# Designing a nanobody against a rhodanese-like protein

The target is a rhodanese-like domain-containing protein from the bacterial candidate phyla, and the binder is a 116-residue nanobody.

Target sequence: MFVPRKTVGQLVAEAKARIENLTLEQLRAELGRGETQLLDIRDVRERQKLGWIPGSVHVPRGMLEFWLDPTSPYYTGKVDPEKRIVVYCAQGGRSALAADILREMGFPDVAHFEPGFNGWAAAGMPVDRNAPGPSGKSTE

Starting nanobody: QVQLQESGGGLVQAGGSLRLSCAASGNIDSIKRRGWYRQAPGKEREFVAGIVEIYTRYADSVKGRFTISRDNAKNTVYLQMNSLKPEDTAVYYCAARVPLQPDYYWGQGTQVTVSS

Predicted structure:
């Protein structure tokens, strides 16, 4: 069986040692204080199927660095790179790697929400979803 | 262990100015982020302004009126509040965070009251 020199589990553990890992309670407090830009880095199909955390901005993992870097031709301007950024994915793996790369790039104030969308939803927290349309169905 | 002490609050008429100070002591070399928050009666504590390295950030409600600054020699962060409005009335708290610790250290708060 192929085993990479550094597994994804090792990469995530190392990333978590360098970044802020927010609990549900800590994220709720930041959102309640109005201080945080919350980014959903999941794939668009995860959002369509499961919904997302209210108020979060979709910045898919594959475009994250390119959409957030003002020197990139793909820079969107929707997320202020100088302000507090918290990223989340489904379960805290992808978001740990994402927060770590943003830290390495020099973003000044970055964390990830470690429980992810799955932890948020399992705790019964509010979830936004797409509205049903004429040609599409929502999981609602 | 970080201790924070606010000063400079008080009563001021609308349109006036105040400057808040937050002196830090204890294990201050580990502080990464400093900020100001406020809490009006019956409301949640809300973000006002923050500073990380050279980057400053502000709540939309105070942009252009408030300025956060730092004096590293005194380990003190300031909040200059200009063009004050009655809506700015609150207890103002300073806060600090250390690397890899998401919990905040909080000051005791200083009252700012803006009369019309």
């Amino acid at each position: 069986m192929f085993v990479p020199r550094k597994t994804v589990g090792q990469l995530v553990a190392e990333a978590k040692a360098r970044i802020e890992n927010l609990t549900l309670e800590q994220l709720r407090a930041e959102l309640g204080r109005g201080e945080t830009q919350l980014l959903d880095i999941r794939d668009v199909r995860e959002r369509q199927k499961l919904g997302w955390i209210p108020g979060s901005v979709h910045v898919p993992r594959g475009m994250l660095e390119f959409w957030l870097d003002p020197t990139s031709p793909y820079y969107t301007g929707k997320v202020d790179p100088e302000k507090r950024i918290v990223v989340y994915c489904a379960q805290g793996g992808r978001s740990a790697l994402a927060a770590d790369i943003l830290r390495e790039m020099g973003f000044p104030d970055v964390a990830h929400f470690e429980p992810g969308f799955n932890g948020w939803a399992a705790a019964g927290m509010p979830v936004d979803r797409n509205a049903p349309g004429p040609s599409g169905k929502s999981t609602e | 262990q970080v201790q924070l002490q606010e000063s400079g609050g008080g009563l001021v008429q609308a349109g006036g100015s105040l400057r808040l100070s937050c002196a830090a002591s204890g294990n201050i070399d580990s502080i990464k982020r400093r900020g100001w928050y406020r809490q009006a009666p019956g409301k949640e504590r809300e973000f006002v302004a923050g500073i990380v390295e050279i980057y400053t950030r502000y709540a939309d409600s105070v942009k252009g009126r408030f300025t956060i600054s730092r004096d590293n020699a005194k380990n003190t962060v300031y909040l200059q509040m200009n063009s004050l409005k009655p809506e700015d009335t609150a207890v103002y708290y300073c806060a600090a965070r250390v690397p890899l610790q998401p919990d905040y250290y909080w000051g005791q708060g200083t009252q700012v009251t803006v009369s019309s």

The site on the target spans helix residues A17, R18, Q26, E30, G32 and R33, strand residue V110, and loop residues I19, E20, L22, G34, E35, E82, K83, R84, P108 and D109. Numbering runs sequentially along each chain and follows no antibody scheme. Both chains start with an R33, so watch whose is meant.

Each variant makes one substitution in the template, the best design so far. However plausible they look, the structures and binding effects are all computed predictions, not measurements.

## 1. Y104H

Does Y104H, in the binder's CDR3 loop, compromise binding?

Prediction: Yes, severely.

Binder Y104 lies against target R33 and hydrogen-bonds to target E35. With histidine, no reliable complex emerges. The smaller ring probably cannot both cover the arginine and reach the glutamate, so the template keeps its tyrosine.

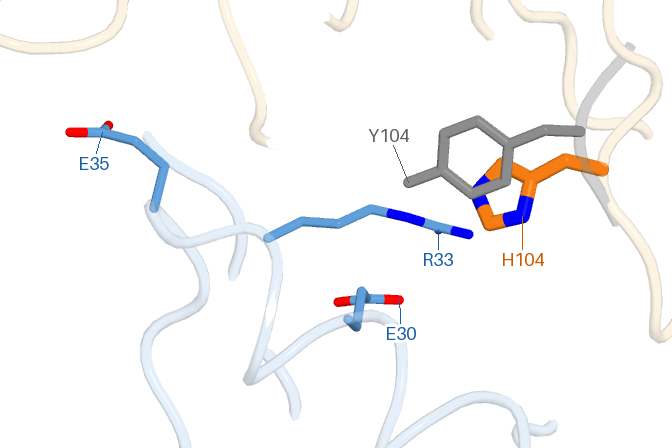
Y104H beside target E30, R33 and E35, with the old side chain in gray, the new one in orange and target residues in blue. These views use one predicted model apiece and draw its polar contacts as dashes; the text counts only contacts that most of the models share.

## 2. R33F

Is binding gained or reduced with R33F, in the binder's CDR1?

Prediction: Greatly reduced.

Binder R33 forms salt bridges with target E20 and D109, although it also sits near the positive target R84. Phenylalanine removes that possible repulsion but cannot pair with either acid, and the binder's placement becomes uncertain. The attractions seem to outweigh the repulsion, and arginine stays.

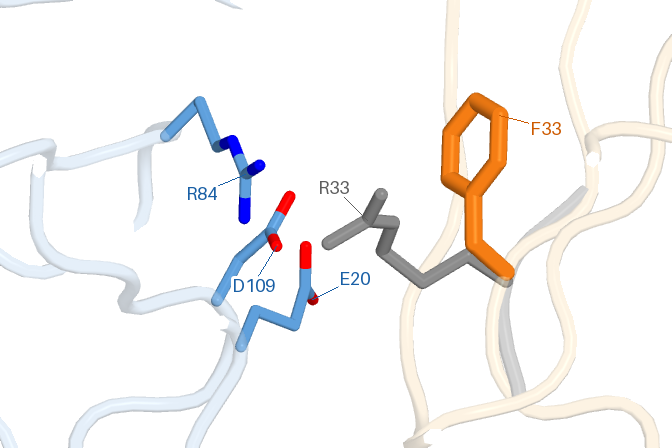
R33F overlaid on the template's pose, with target E20, R84 and D109.

## 3. R33E

After R33E, which reverses the charge at the same position, how well does this nanobody bind?

Prediction: Probably far less well than before.

Glutamate would face target E20 and D109 with a like charge, and no convincing pose is found. Any attraction to target R84 is apparently too little to compensate. Both replacements suggest a need for positive charge here, and the template is unchanged.

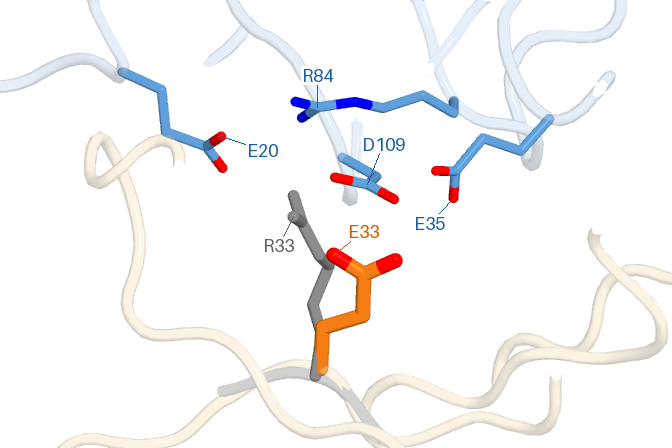
R33E overlaid on the template's pose, with target E20, E35, R84 and D109.

## 4. Q101N

What is the expected binding outcome of Q101N, in CDR3?

Prediction: Probably improved binding.

The side chain keeps its amide and shortens by one carbon. Neither residue makes lasting contact with the target, so the contacts do not explain the gain. An effect on the loop's shape is possible, but that is conjecture. N101 enters the template.

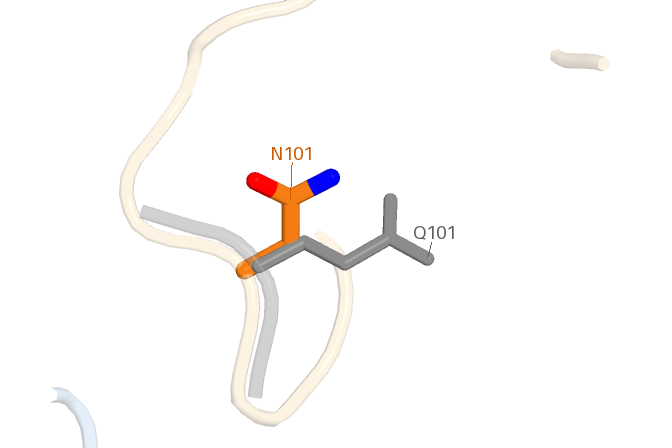
Q101N, with no target residue near enough to draw.

## 5. R57S

Tell me, does R57S, in CDR2, compromise binding?

Prediction: It doesn't; it strengthens it.

In the template, binder R57 forms a salt bridge with target D109 but presses against the positive target K83 and R84. Serine keeps only the K83 contact, while binder R97 gains a salt bridge to D109. The benefit may come from withdrawing a bulky cation from positive neighbors while the acid finds another partner. S57 is carried forward.

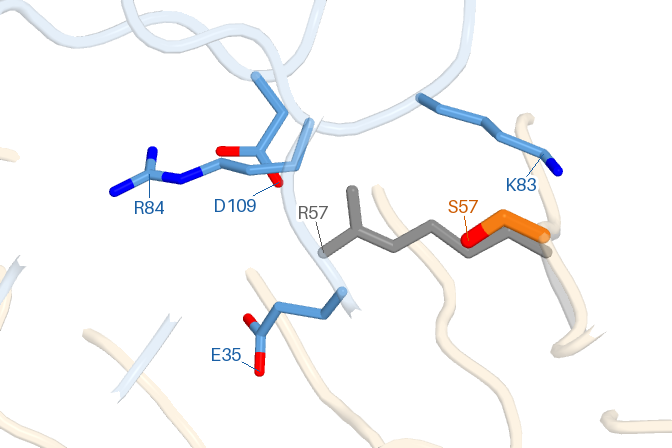
R57S beside target E35, K83, R84 and D109.

## 6. V52M

Is binding gained or reduced with V52M, also in CDR2?

Prediction: Reduced.

Methionine rests on target P108 and D109, just as valine does. The differences appear in CDR1: binder R33 loses its salt bridge to target E20 and its proximity to target R84, and binder K32 picks up E20. The longer, more flexible side chain may fit less neatly and disturb its neighbors. Valine is retained.

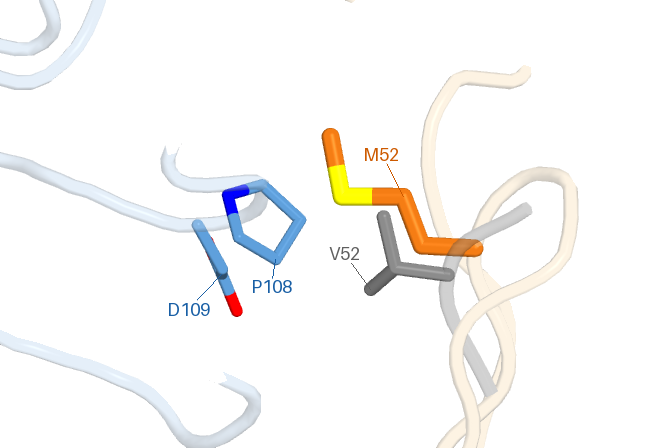
V52M beside target P108 and D109.

## 7. R97Y

After R97Y, in CDR3, how well does this nanobody bind?

Prediction: Probably better than before.

Binder R97 makes salt bridges with target E20, E30 and D109, but lies close to target R84. Tyrosine instead lies against both E20 and R84 and hydrogen-bonds to each. A neutral, polar ring plausibly suits a spot where opposite charges meet.

The surroundings shift too. Binder K32 takes over the E20 salt bridge from binder R33, settling against target D109 and near R84, while binder D103 loses its hydrogen bond to target Q26. The gain may reflect this whole rearrangement. Y97 joins N101 and S57 in the template.

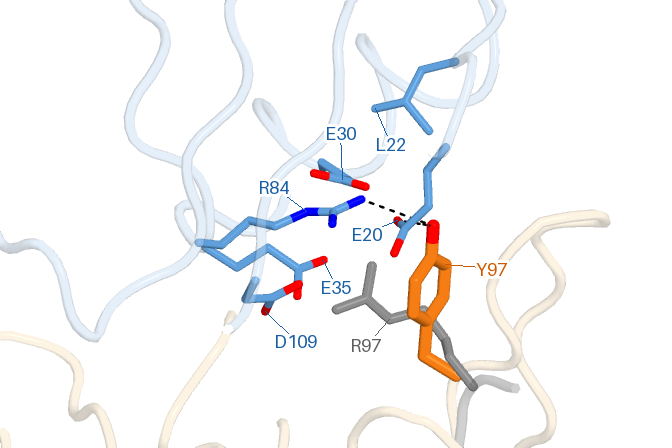
R97Y among target E20, L22, E30, E35, R84 and D109.

## 8. V52A

What binding outcome should we expect from V52A, in CDR2?

Prediction: Probably much diminished binding.

Alanine lacks the branches with which valine meets target P108 and D109, and the variant has no dependable pose. Since the longer methionine also fares worse, this position appears to need a close match in size and shape. V52 stays.

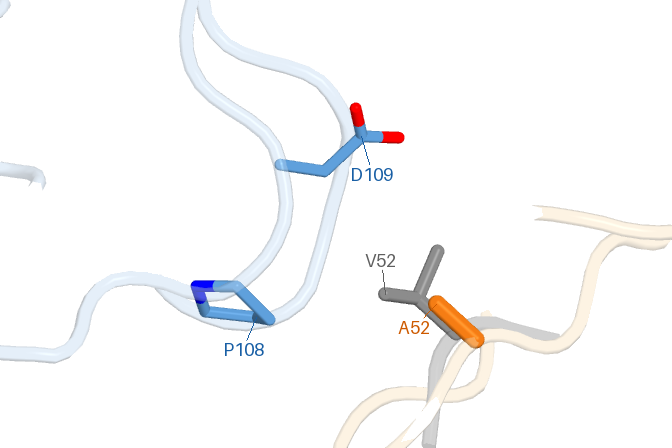
V52A overlaid on the template's pose, with target P108 and D109.

## 9. S57R

Does S57R, which restores the original CDR2 residue, compromise binding?

Prediction: Yes, badly.

Serine simply touches target K83, whereas with arginine the complex is no longer well defined. Earlier templates hold a pose with R57, so context matters. Now that binder position 97 is tyrosine and binder K32 engages target D109, there may be less room for another long cation beside target K83 and R84. The template keeps serine.

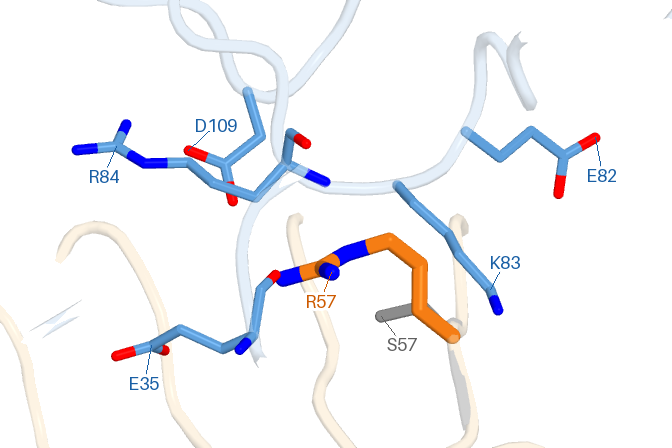
S57R overlaid on the template's pose, with target E35, E82, K83, R84 and D109.

## 10. K32G

Is binding gained or reduced with K32G, in CDR1?

Prediction: Sharply reduced.

Binder K32 now forms salt bridges with target E20 and D109, despite the nearby target R84. Glycine removes the whole side chain, and no trustworthy pose remains. Lost charge pairing is a likely cause, though glycine could also loosen the loop. Lysine is kept.

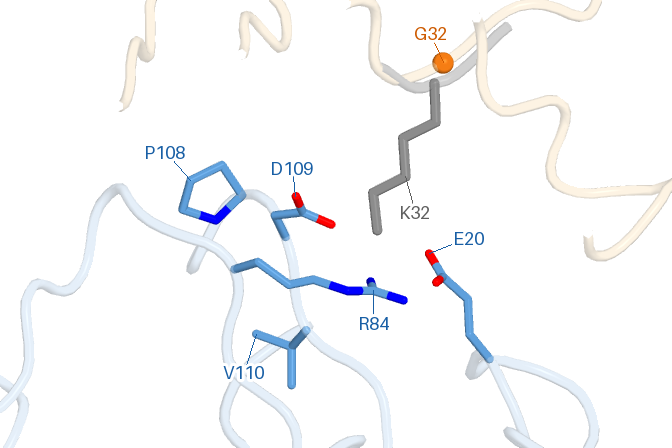
K32G overlaid on the template's pose, with target E20, R84, P108, D109 and V110.

## 11. Y97E

After Y97E, in CDR3, how well does this nanobody bind?

Prediction: Probably much less well than before.

Tyrosine hydrogen-bonds to both target E20 and R84. Glutamate could attract R84, but it would repel E20 and offers no ring for packing, which may be why the binder cannot be placed with confidence. The neutral aromatic outperforms both charges tried here and remains in the template.

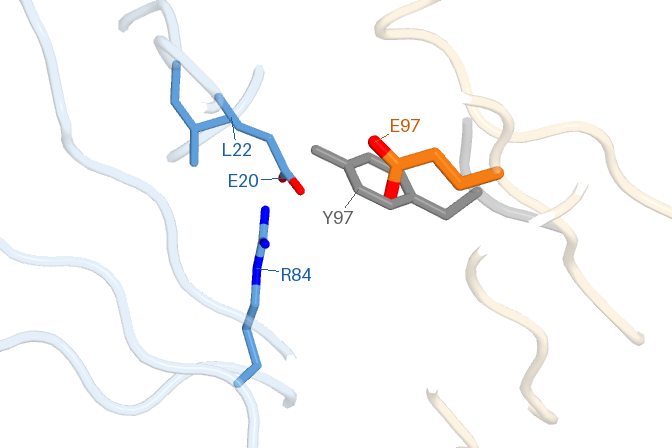
Y97E overlaid on the template's pose, with target E20, L22 and R84.

## 12. K32N

What is the expected binding outcome of K32N, in CDR1?

Prediction: Probably a large loss of binding.

Asparagine can form hydrogen bonds, but it lacks the length and charge that lysine brings to target E20 and D109. No clear pose results. This suggests that extra flexibility is not the whole story behind the glycine result. K32 stays.

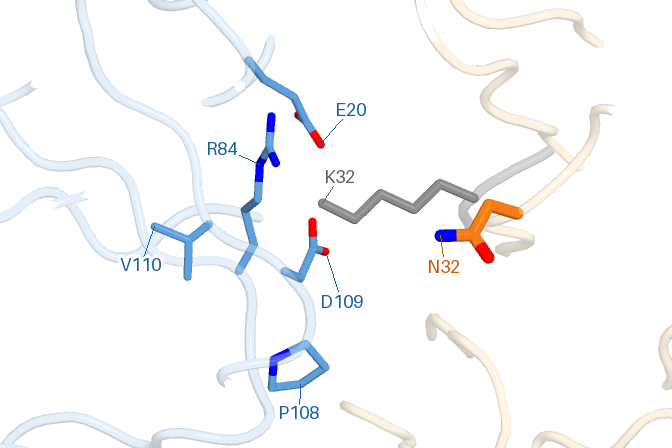
K32N overlaid on the template's pose, with target E20, R84, P108, D109 and V110.

## 13. K32H

Tell me, does K32H, at that same position, compromise binding?

Prediction: Yes, heavily.

Histidine is shorter than lysine and mostly uncharged at neutral pH, and it too leaves the binding mode unresolved. All three replacements point to a need for a long, positive side chain that reaches target E20 and D109. The template is unchanged.

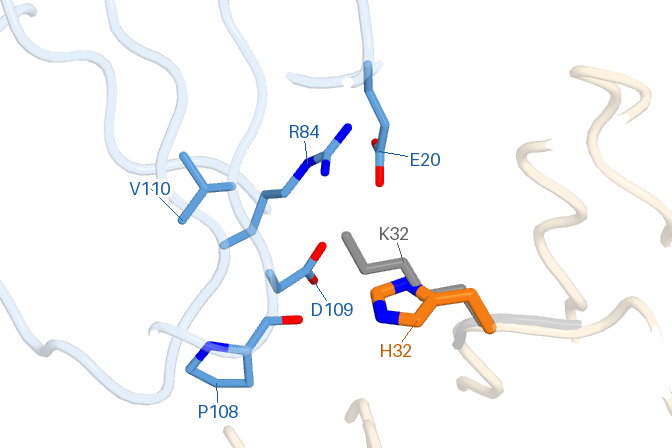
K32H overlaid on the template's pose, with target E20, R84, P108, D109 and V110.

## 14. Y104A

Is binding gained or reduced with Y104A, in CDR3?

Prediction: Reduced, by a wide margin.

In this template, binder Y104 hydrogen-bonds to target R33 and E35 and also leans on that arginine. Alanine's methyl group can replace neither the ring nor the hydroxyl, which probably explains the lack of a credible complex. Tyrosine is retained.

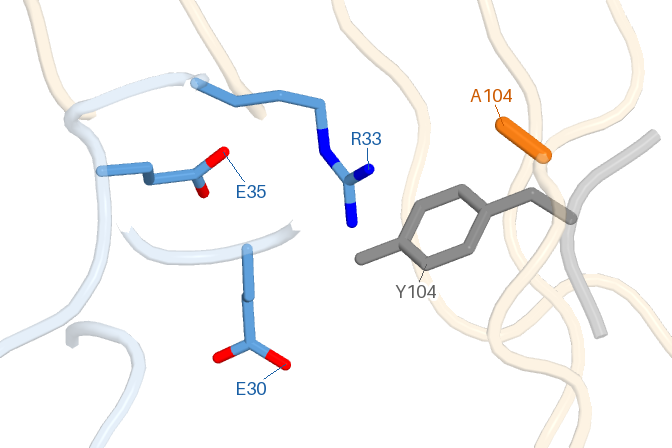
Y104A beside target E30, R33 and E35.

## 15. T56N

After T56N, in CDR2, how well does this nanobody bind?

Prediction: Probably far more weakly than before.

Binder T56 only grazes target E82, yet asparagine leaves the pose in doubt. So faint a contact does not account for the loss. Threonine might help shape the loop that carries binder V52, Y55 and S57, and it stays in the template.

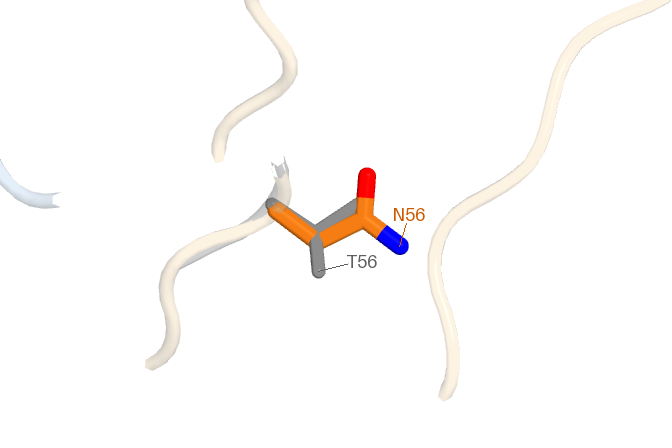
T56N overlaid on the template's pose, with no target residue near enough to draw.

## 16. Y104Q

What binding outcome should we expect from Y104Q, in CDR3?

Prediction: Probably greatly diminished binding.

Glutamine could in principle hydrogen-bond to target R33 and E35 as tyrosine does, but it yields no reliable pose. Taken with histidine and alanine, this suggests that the position needs a broad ring and a polar tip together. Y104 is kept.

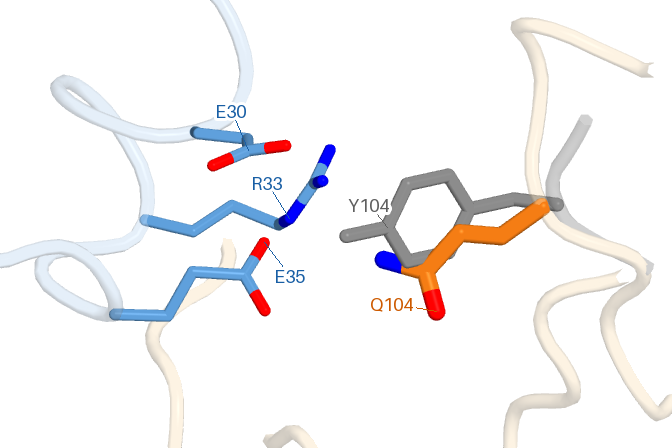
Y104Q overlaid on the template's pose, with target E30, R33 and E35.

## The final design

The best design combines R57S, R97Y and Q101N, and is predicted to bind far better than the starting nanobody.

Final sequence: QVQLQESGGGLVQAGGSLRLSCAASGNIDSIKRRGWYRQAPGKEREFVAGIVEIYTSYADSVKGRFTISRDNAKNTVYLQMNSLKPEDTAVYYCAAYVPLNPDYYWGQGTQVTVSS

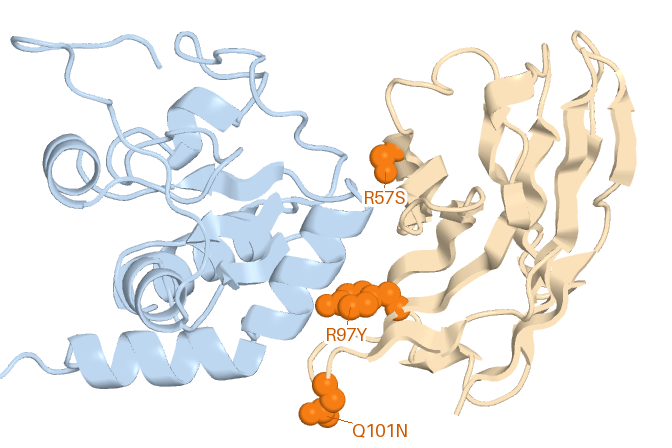
The whole final complex, with the target in pale blue, the binder in pale orange and the side chains that differ from the start as orange spheres.

## What this target wants from a binder

Opposite target E20 and D109, the predictions favor long, positive side chains in CDR1: binder K32 pairs with both acids, and binder R33 with D109. Where one residue contacts both an acid and an arginine through packing or hydrogen bonds, they favor tyrosine, with binder Y97 at target E20 and R84, and binder Y104 at target R33 and E35.

In CDR2 they favor a compact, branched valine at 52, against target P108 and D109, and a small, neutral serine at 57, beside target K83. They also prefer binder T56 and N101, for reasons the contacts leave open.

Other parts of the modelled interface are untested by substitution. The binder's framework aromatics Y37, F47 and W106 gather around target R33 and E35, and binder Y55 meets target E82 and P108. In CDR3, P99, L100 and P102 cover target E20, I19 and L22, respectively.

The predictions argue against removing positive charge at binder 32 or 33, replacing tyrosine at 97 or 104, resizing 52, or returning arginine to 57. On this surface of mixed charges, judge each salt bridge by its neighbors, because two of the favored substitutions give up an arginine that makes one.